Target, an Immunity protein 30 domain-containing protein from Lactococcus hodotermopsidis (possibly one domain of it): MVSNMGKLLEEIKHSLENERDFNKTVNILKPLDEEVLREALICLAIDSQNMNYYFLILQLIQENETWTHHLTASRLLSVSLVSFEGAENIALNHLRRAIELDNDNVELKL

Starting nanobody: QVQLQESGGGLVQAGGSLRLSCAASGSTFTGQDWGWYRQAPGKQREFVAISLPRGTAEAGSVKGRFTISRDNAKNTVYLQMNSLEPEDTAVYYCNVHYGPAQYWGQGTQVTVSA

The predicted pose of the binder on its target:
């Protein structure tokens, strides 16, 4: 599969870190498929250790709460940002919420 | 039953290299996220590296020295560890994410002597 991931990462990083425009960054993220969104946020957060990448997915959850966004938030905290105090507990809360939201997916289990 | 088995650890002098392997059985994890973590005695487990379907990333403390790679045909992920330092001494664990589930290996000891 051919991907513009590198260009996308540069666009997101520039918007959030250089321009410091949180809302513009949220708008860049909204149309992304969840898999692409997750990979981008994981990579950028690993590189920067910037909690704003977690706050971006929180904003997406606030605007459209889906079980897939909660899974993305959980993985971001458990992988990229695991060194931050409380990250593991918050990641578990996201997993629990994802399970609650997934009315049709009995395969989501802890 | 999914099992992850790390191998390749051992004792090495500072400046040396090791290559860790993590082989999965019980399921195929092509297209999933594979990670390496490490834990020294008395310390919290910390992130080392991740292989994603579209790329890889490493923790800042190992970037440039450690490289993660995967072989989907062998259902295996590797961690090439170069320029090892005594601070790299730890038990190294691999994991894989599959949806909400995480699977962990039992760990392999890496000891770097001064």
């Amino acid at each position: 599969m051919v991907s513009n991931m590198g260009k996308l990462l540069e666009e997101i990083k520039h918007s959030l870190e250089n321009e410091r425009d949180f809302n513009k960054t949220v708008n860049i993220l909204k149309p992304l498929d969840e898999e692409v969104l997750r990979e981008a946020l994981i990579c950028l957060a690993i590189d920067s250790q910037n909690m704003n990448y977690y706050f971006l997915i929180l904003q997406l959850i606030q605007e459209n709460e889906t079980w897939t966004h909660h899974l993305t938030a959980s993985r971001l905290l458990s992988v990229s940002l695991v060194s931050f105090e409380g990250a593991e507990n918050i990641a578990l809360n996201h997993l629990r919420r994802a399970i609650e939201l997934d009315n049709d997916n009995v395969e989501l289990k802890l | 039953q999914v099992q992850l088995q790390e191998s390749g650890g051992g004792l090495v002098q500072a400046g040396g290299s090791l290559r860790l392997s993590c082989a999965a059985s019980g399921s195929t994890f092509t297209g999933q996220d594979w990670g390496w973590y490490r834990q020294a005695p008395g310390k919290q487990r910390e992130f080392v590296a991740i292989s994603l379907p579209r790329g890889t990333a490493e923790a800042g403390s190992v970037k440039g020295r450690f490289t993660i790679s995967r072989d989907n045909a062998k259902n295996t992920v590797y961690l090439q560890m170069n320029s090892l330092e005594p601070e790299d001494t730890a038990v190294y664990y691999c994991n894989v994410h599959y949806g909400p589930a995480q699977y962990w290996g039992q760990g392999t000891q890496v000891t770097v002597s001064a």

The site is mostly helical, with an acidic patch at target E35 and E39, a hydrophobic stretch at I42, I46 and V79, the basic R75, and more hydrophobic surface around L95. The nanobody's CDR2 covers the acidic patch and shares the hydrophobic stretch with framework F47, while CDR3 reaches target R75 and L95. Numbering is sequential along each chain, not by an antibody scheme. All structures and outcomes here are computed, not measured.

Trial 1 is G99L in CDR3, where the glycine backbone hydrogen-bonds to target R75. Against the baseline, meaning the best design so far, predicted binding is judged worse. The variant has no reliable pose, so a lack of room for leucine is only a guess.

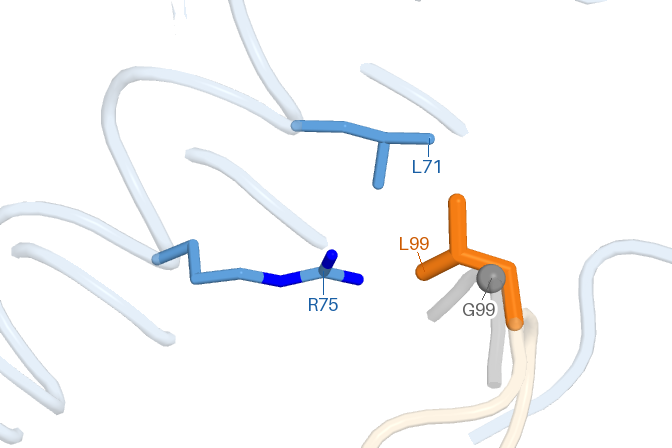
G99L overlaid on the baseline pose, with the old residue gray, the new one orange, and target L71 and R75 blue. Each close-up shows one of several predicted models, with close polar atoms joined by dashes; the description keeps to bonds found in a majority of the models.

Trial 2 pairs P53S with R54K in CDR2. P53 rests on target E39, while R54 contacts M5, forms salt bridges with E35 and E39, and makes a backbone hydrogen bond to E39. The modelled hold on the target is weaker, with no trustworthy placement. Keeping the positive charge is not enough here, though either substitution could be responsible.

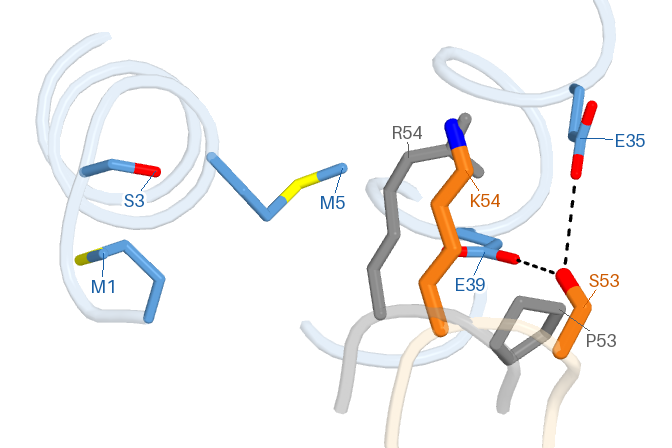
P53S and R54K beside target M5, E35 and E39.

Trial 3, G99P, returns to the glycine bonded to target R75. If you make it, predicted binding goes down. The pose is uncertain, but proline's ring may forbid the backbone shape that this bond needs.

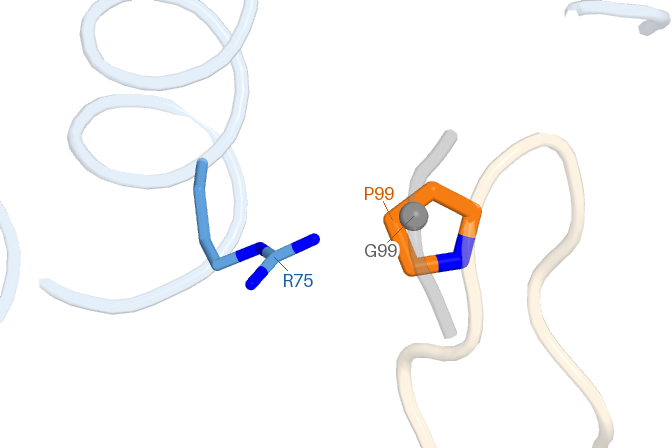
G99P overlaid on the baseline pose near target R75.

Trial 4 tries G99S at the same backbone contact with target R75. Computed binding declines, and no dependable complex emerges. Serine is small, so the position may rely on backbone angles that come easily only to glycine.

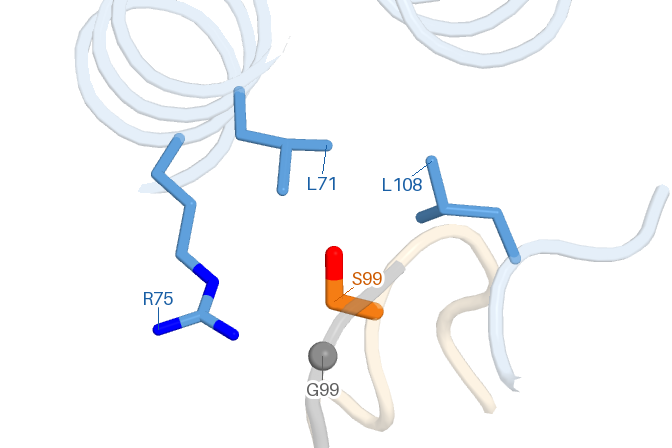
G99S with target L71, R75 and L108.

Trial 5, R54E, reverses the charge that pairs with target E35 and E39. The predicted call is worse. There is no firm pose, but repulsion between neighbouring carboxylates is a plausible cause.

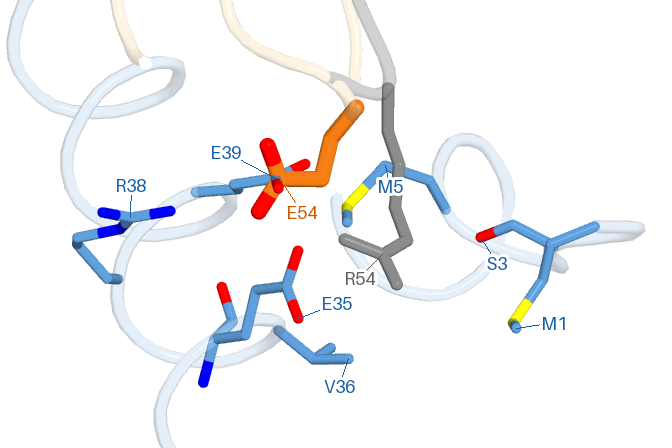
R54E overlaid on the baseline pose near target M5, E35, R38 and E39.

Trial 6 is H97D, replacing a CDR3 histidine that lies against target R75 and hydrogen-bonds to it. This makes modelled binding weaker and leaves the placement unresolved. An acid beside arginine sounds attractive, but binder D33 already pairs with that arginine, and aspartate may give up useful packing surface.

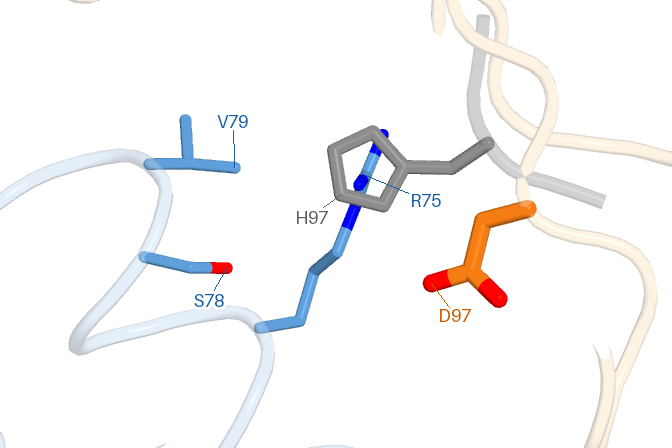
H97D with target R75, S78 and V79.

Trial 7 is L52I, at a CDR2 leucine nestled against target E39 and I42. The prediction comes out worse than the baseline, without a credible pose. The two residues are isomers, which suggests a shape problem: isoleucine branches right beside the backbone.

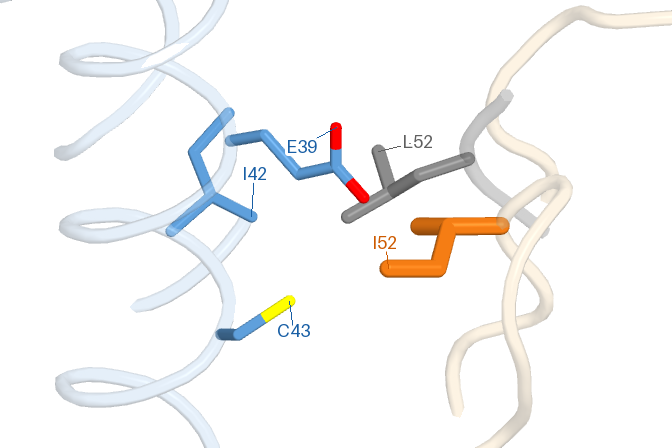
L52I with target E39, I42 and C43.

Trial 8 puts G99V at the backbone contact with target R75. The predicted grip is weaker, and the pose is again unsettled. With leucine, proline, serine and valine all losing, this loop appears to need glycine's flexibility or minimal size.

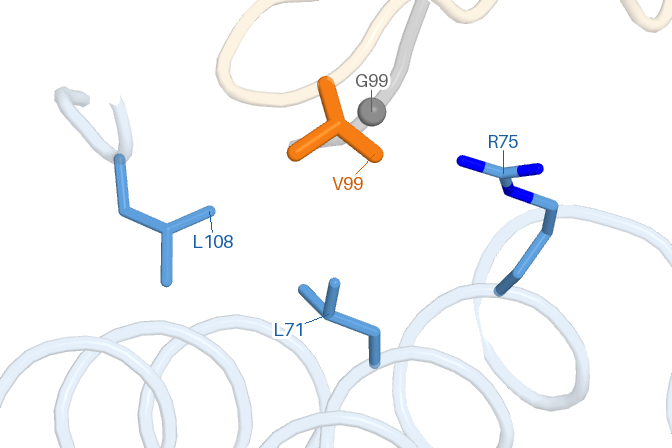
G99V overlaid on the baseline pose near target L71, R75 and L108.

Trial 9, R54Y, swaps the arginine spanning target M5, E35 and E39 for an aromatic ring. Expected binding drops, with no convincing placement. Tyrosine offers packing surface but cannot form the salt bridges, which probably matters on this acidic patch.

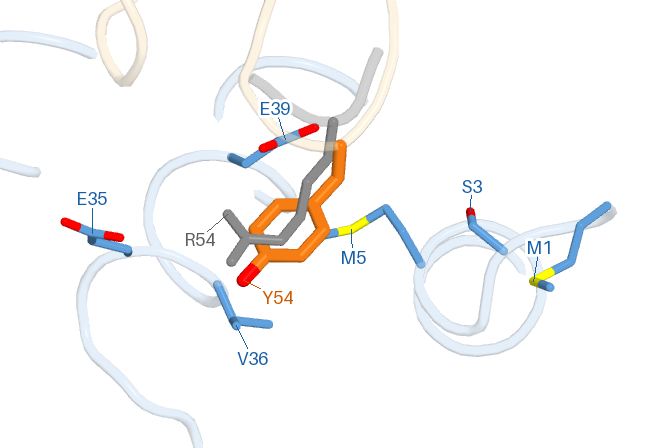
R54Y with target M5, E35, V36 and E39.

Trial 10 introduces L52M at the leucine touching target E39 and I42. Predicted binding improves greatly, and this becomes the baseline. Methionine touches the same two residues, and binder D33 now sits near the like-charged target E39, so the contacts alone don't explain the gain. Perhaps a flexible, unbranched chain fits more snugly.

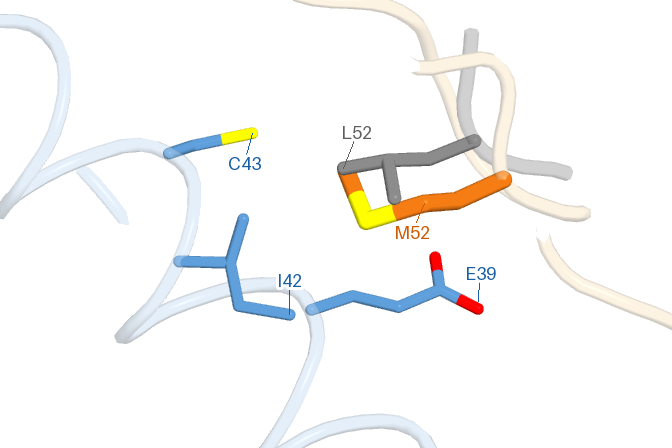
L52M with target E39, I42 and C43.

Trial 11 combines M52W and E58W. The methionine lies on target E39 and I42, while E58 only grazes target I46. The computed verdict is far worse, with no reliable pose. Tryptophan may be too bulky at 52, but the two effects can't be separated.

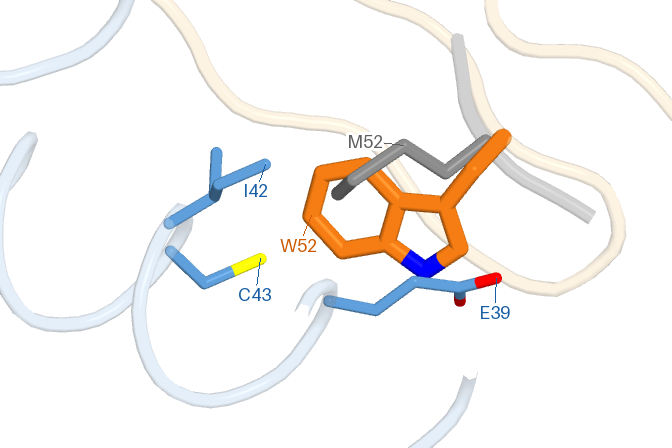
M52W overlaid on the baseline pose near target E39, I42 and C43.

Trial 12 combines M52V, at the contact with target E39 and I42, and H97W, at the contact with target R75. Together they make predicted binding far weaker and the placement uncertain. Valine branches early, as isoleucine does, though the large ring at 97 could equally be at fault.

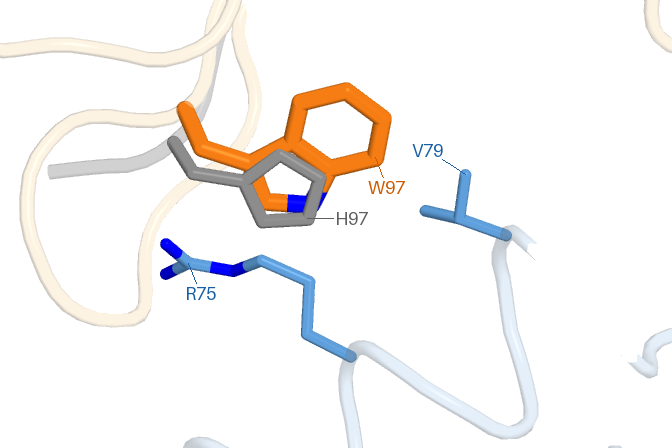
H97W with target R75 and V79.

Trial 13 is P100V in CDR3, where the baseline's proline only brushes target L71, L95 and I99. Modelled binding is judged better, and V100 is carried forward. Valine settles against target L95 and V106, probably making fuller use of this hydrophobic surface.

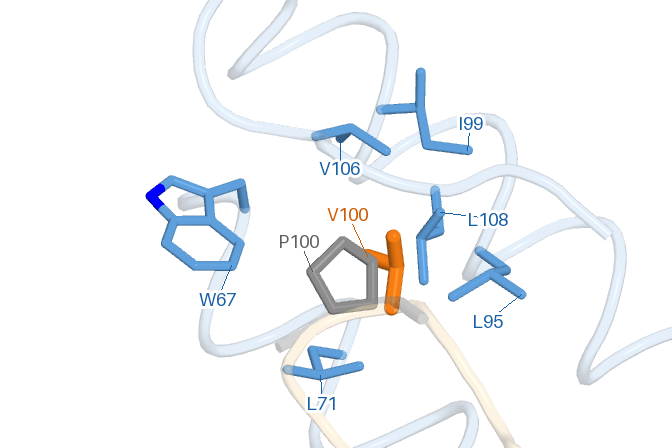
P100V with target L71, L95, I99 and V106.

Trial 14, I50A, trims a CDR2 side chain now in light contact with target I42, I46 and V79. The predicted hold is weaker, so I50 stays. Alanine makes no lasting contact, and new packing elsewhere (binder Y37 on target V79 and V82, binder H97 on V79) doesn't compensate. Isoleucine may fill space or brace CDR2.

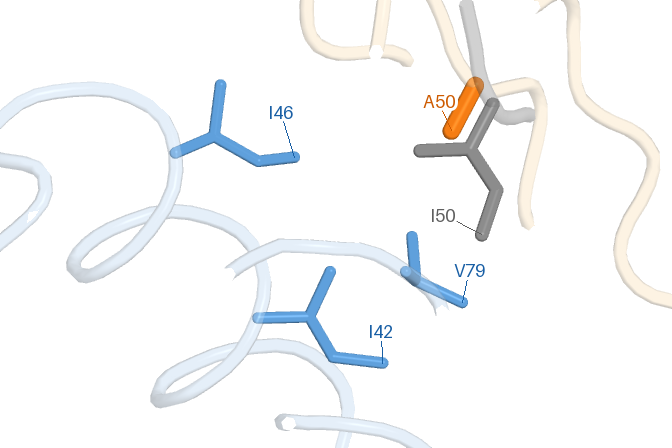
I50A with target I42, I46 and V79.

Trial 15 pairs R54Y with A57F. Here R54 touches target M5 and V36 and bridges to E35 and E39, while A57 sits on target I46. Make both and computed binding falls sharply, with no dependable pose. R54Y has already lost alone, so this says little about phenylalanine at 57.

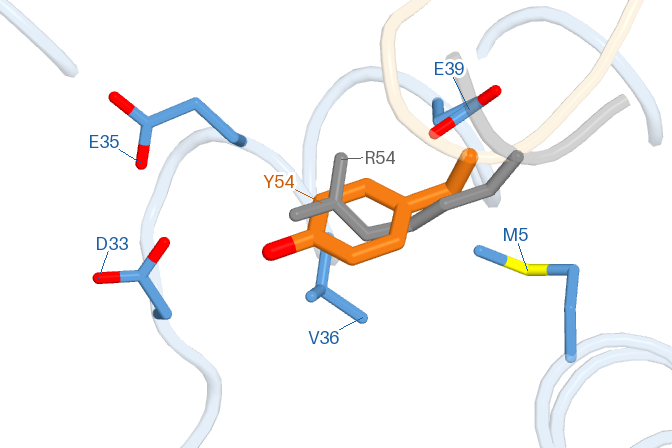
R54Y with target M5, E35, V36 and E39.

Trial 16 introduces V100R where valine meets target L95 and V106. Predicted binding declines steeply. Yet the arginine reaches target W67, L95 and I99 and forms a salt bridge with D102, while binder D33 gains one with target R38. The cost of drawing a charge out of water onto hydrophobic surface may outweigh these additions.

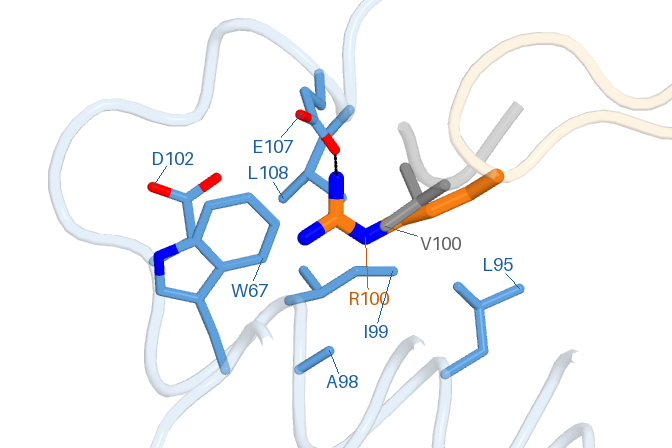
V100R with target W67, L95, I99 and D102.

Trial 17 combines P53V and H97L. In the baseline, the proline skims target E39 and the histidine leans on target R75. The predicted call is better, and both substitutions are kept. V53 makes a backbone hydrogen bond to target E39 and L97 still lies against R75, although binder A57 loses its contact with target I46. Replacing proline frees a backbone NH, and leucine suits arginine's aliphatic stem, but neither can be credited alone.

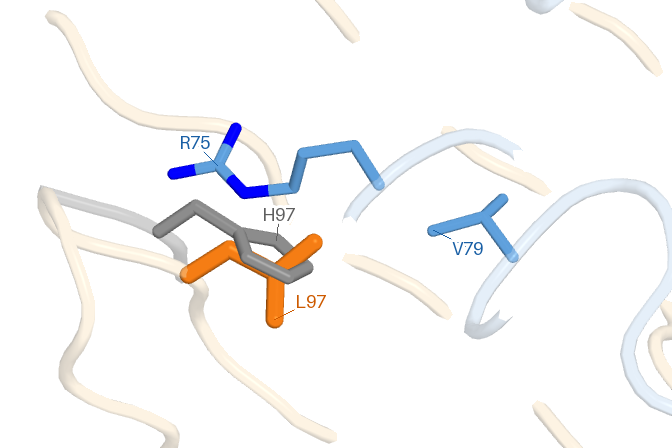
H97L with target R75 and V79.

Trial 18 is M52N, at the methionine resting on target E39 and I42. It makes modelled binding far weaker, with no trustworthy complex. A short polar amide presumably can't replace methionine's reach and nonpolar contact.

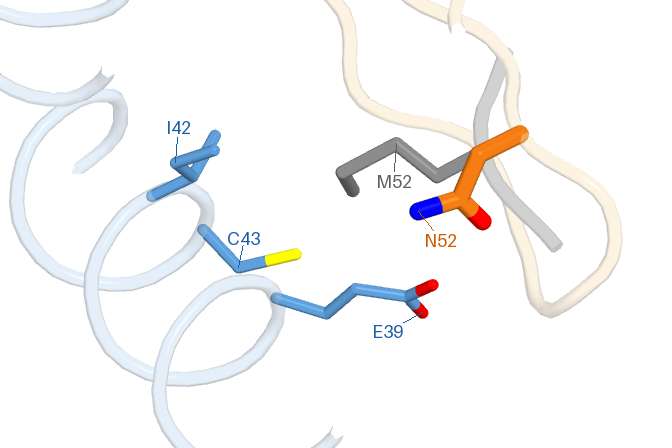
M52N overlaid on the baseline pose near target E39, I42 and C43.

Trial 19 is G55L, at a CDR2 glycine that scarcely reaches target E39. Predicted binding is judged better than the baseline, and the substitution is kept. Leucine packs against target M5, L9, E39 and C43, and its backbone hydrogen-bonds to E39. Binder A57 regains target I46, while binder R54 loses its salt bridge to E35. The added hydrophobic contact and hydrogen bond probably outweigh that loss.

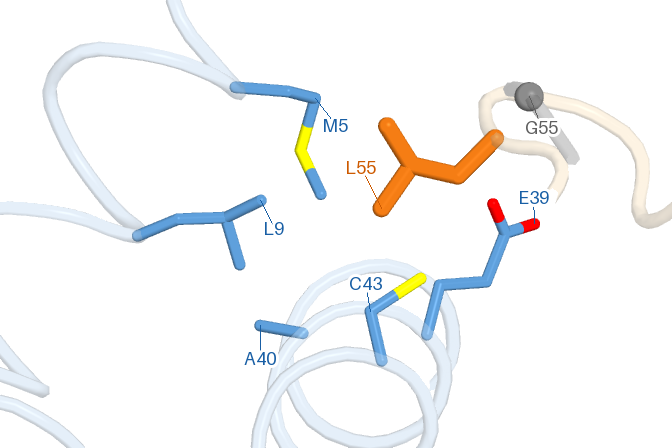
G55L with target M5, L9, E39, A40 and C43.

The best design overall carries L52M, P53V, G55L, H97L and P100V. It has a confidently modelled interface and is predicted to bind far better than the start.

Final sequence: QVQLQESGGGLVQAGGSLRLSCAASGSTFTGQDWGWYRQAPGKQREFVAISMVRLTAEAGSVKGRFTISRDNAKNTVYLQMNSLEPEDTAVYYCNVLYGVAQYWGQGTQVTVSA

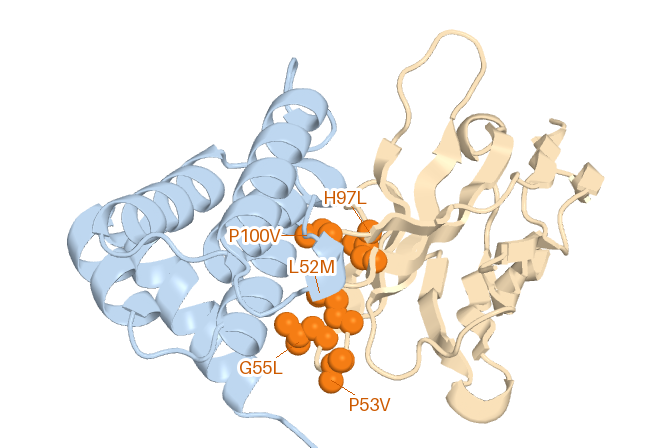
The final complex, with the target pale blue, the binder pale orange and the substituted side chains as orange spheres.

The predictions favor a CDR2 built around target E39, with backbone hydrogen bonds from binder positions 53 to 55 and a salt bridge from R54. On either side they favor nonpolar side chains: flexible methionine at 52 against target I42, and leucine at 55 against target M5, L9 and C43. Binder F47, I50 and A57 cover target I46 and V79, while the untested framework residues R45 and K63 pair with target E88 and D47.

At target R75, the favored arrangement is a salt bridge from binder D33, a backbone bond from G99 and packing from L97, although that leucine is tested only alongside V53. Position 100 does best with a compact hydrophobic residue facing target L95 and I99. The predictions argue against replacing the binder's G99 or R54, trimming I50, or putting aspartate at 97, arginine at 100, or a beta-branched or short polar residue at 52.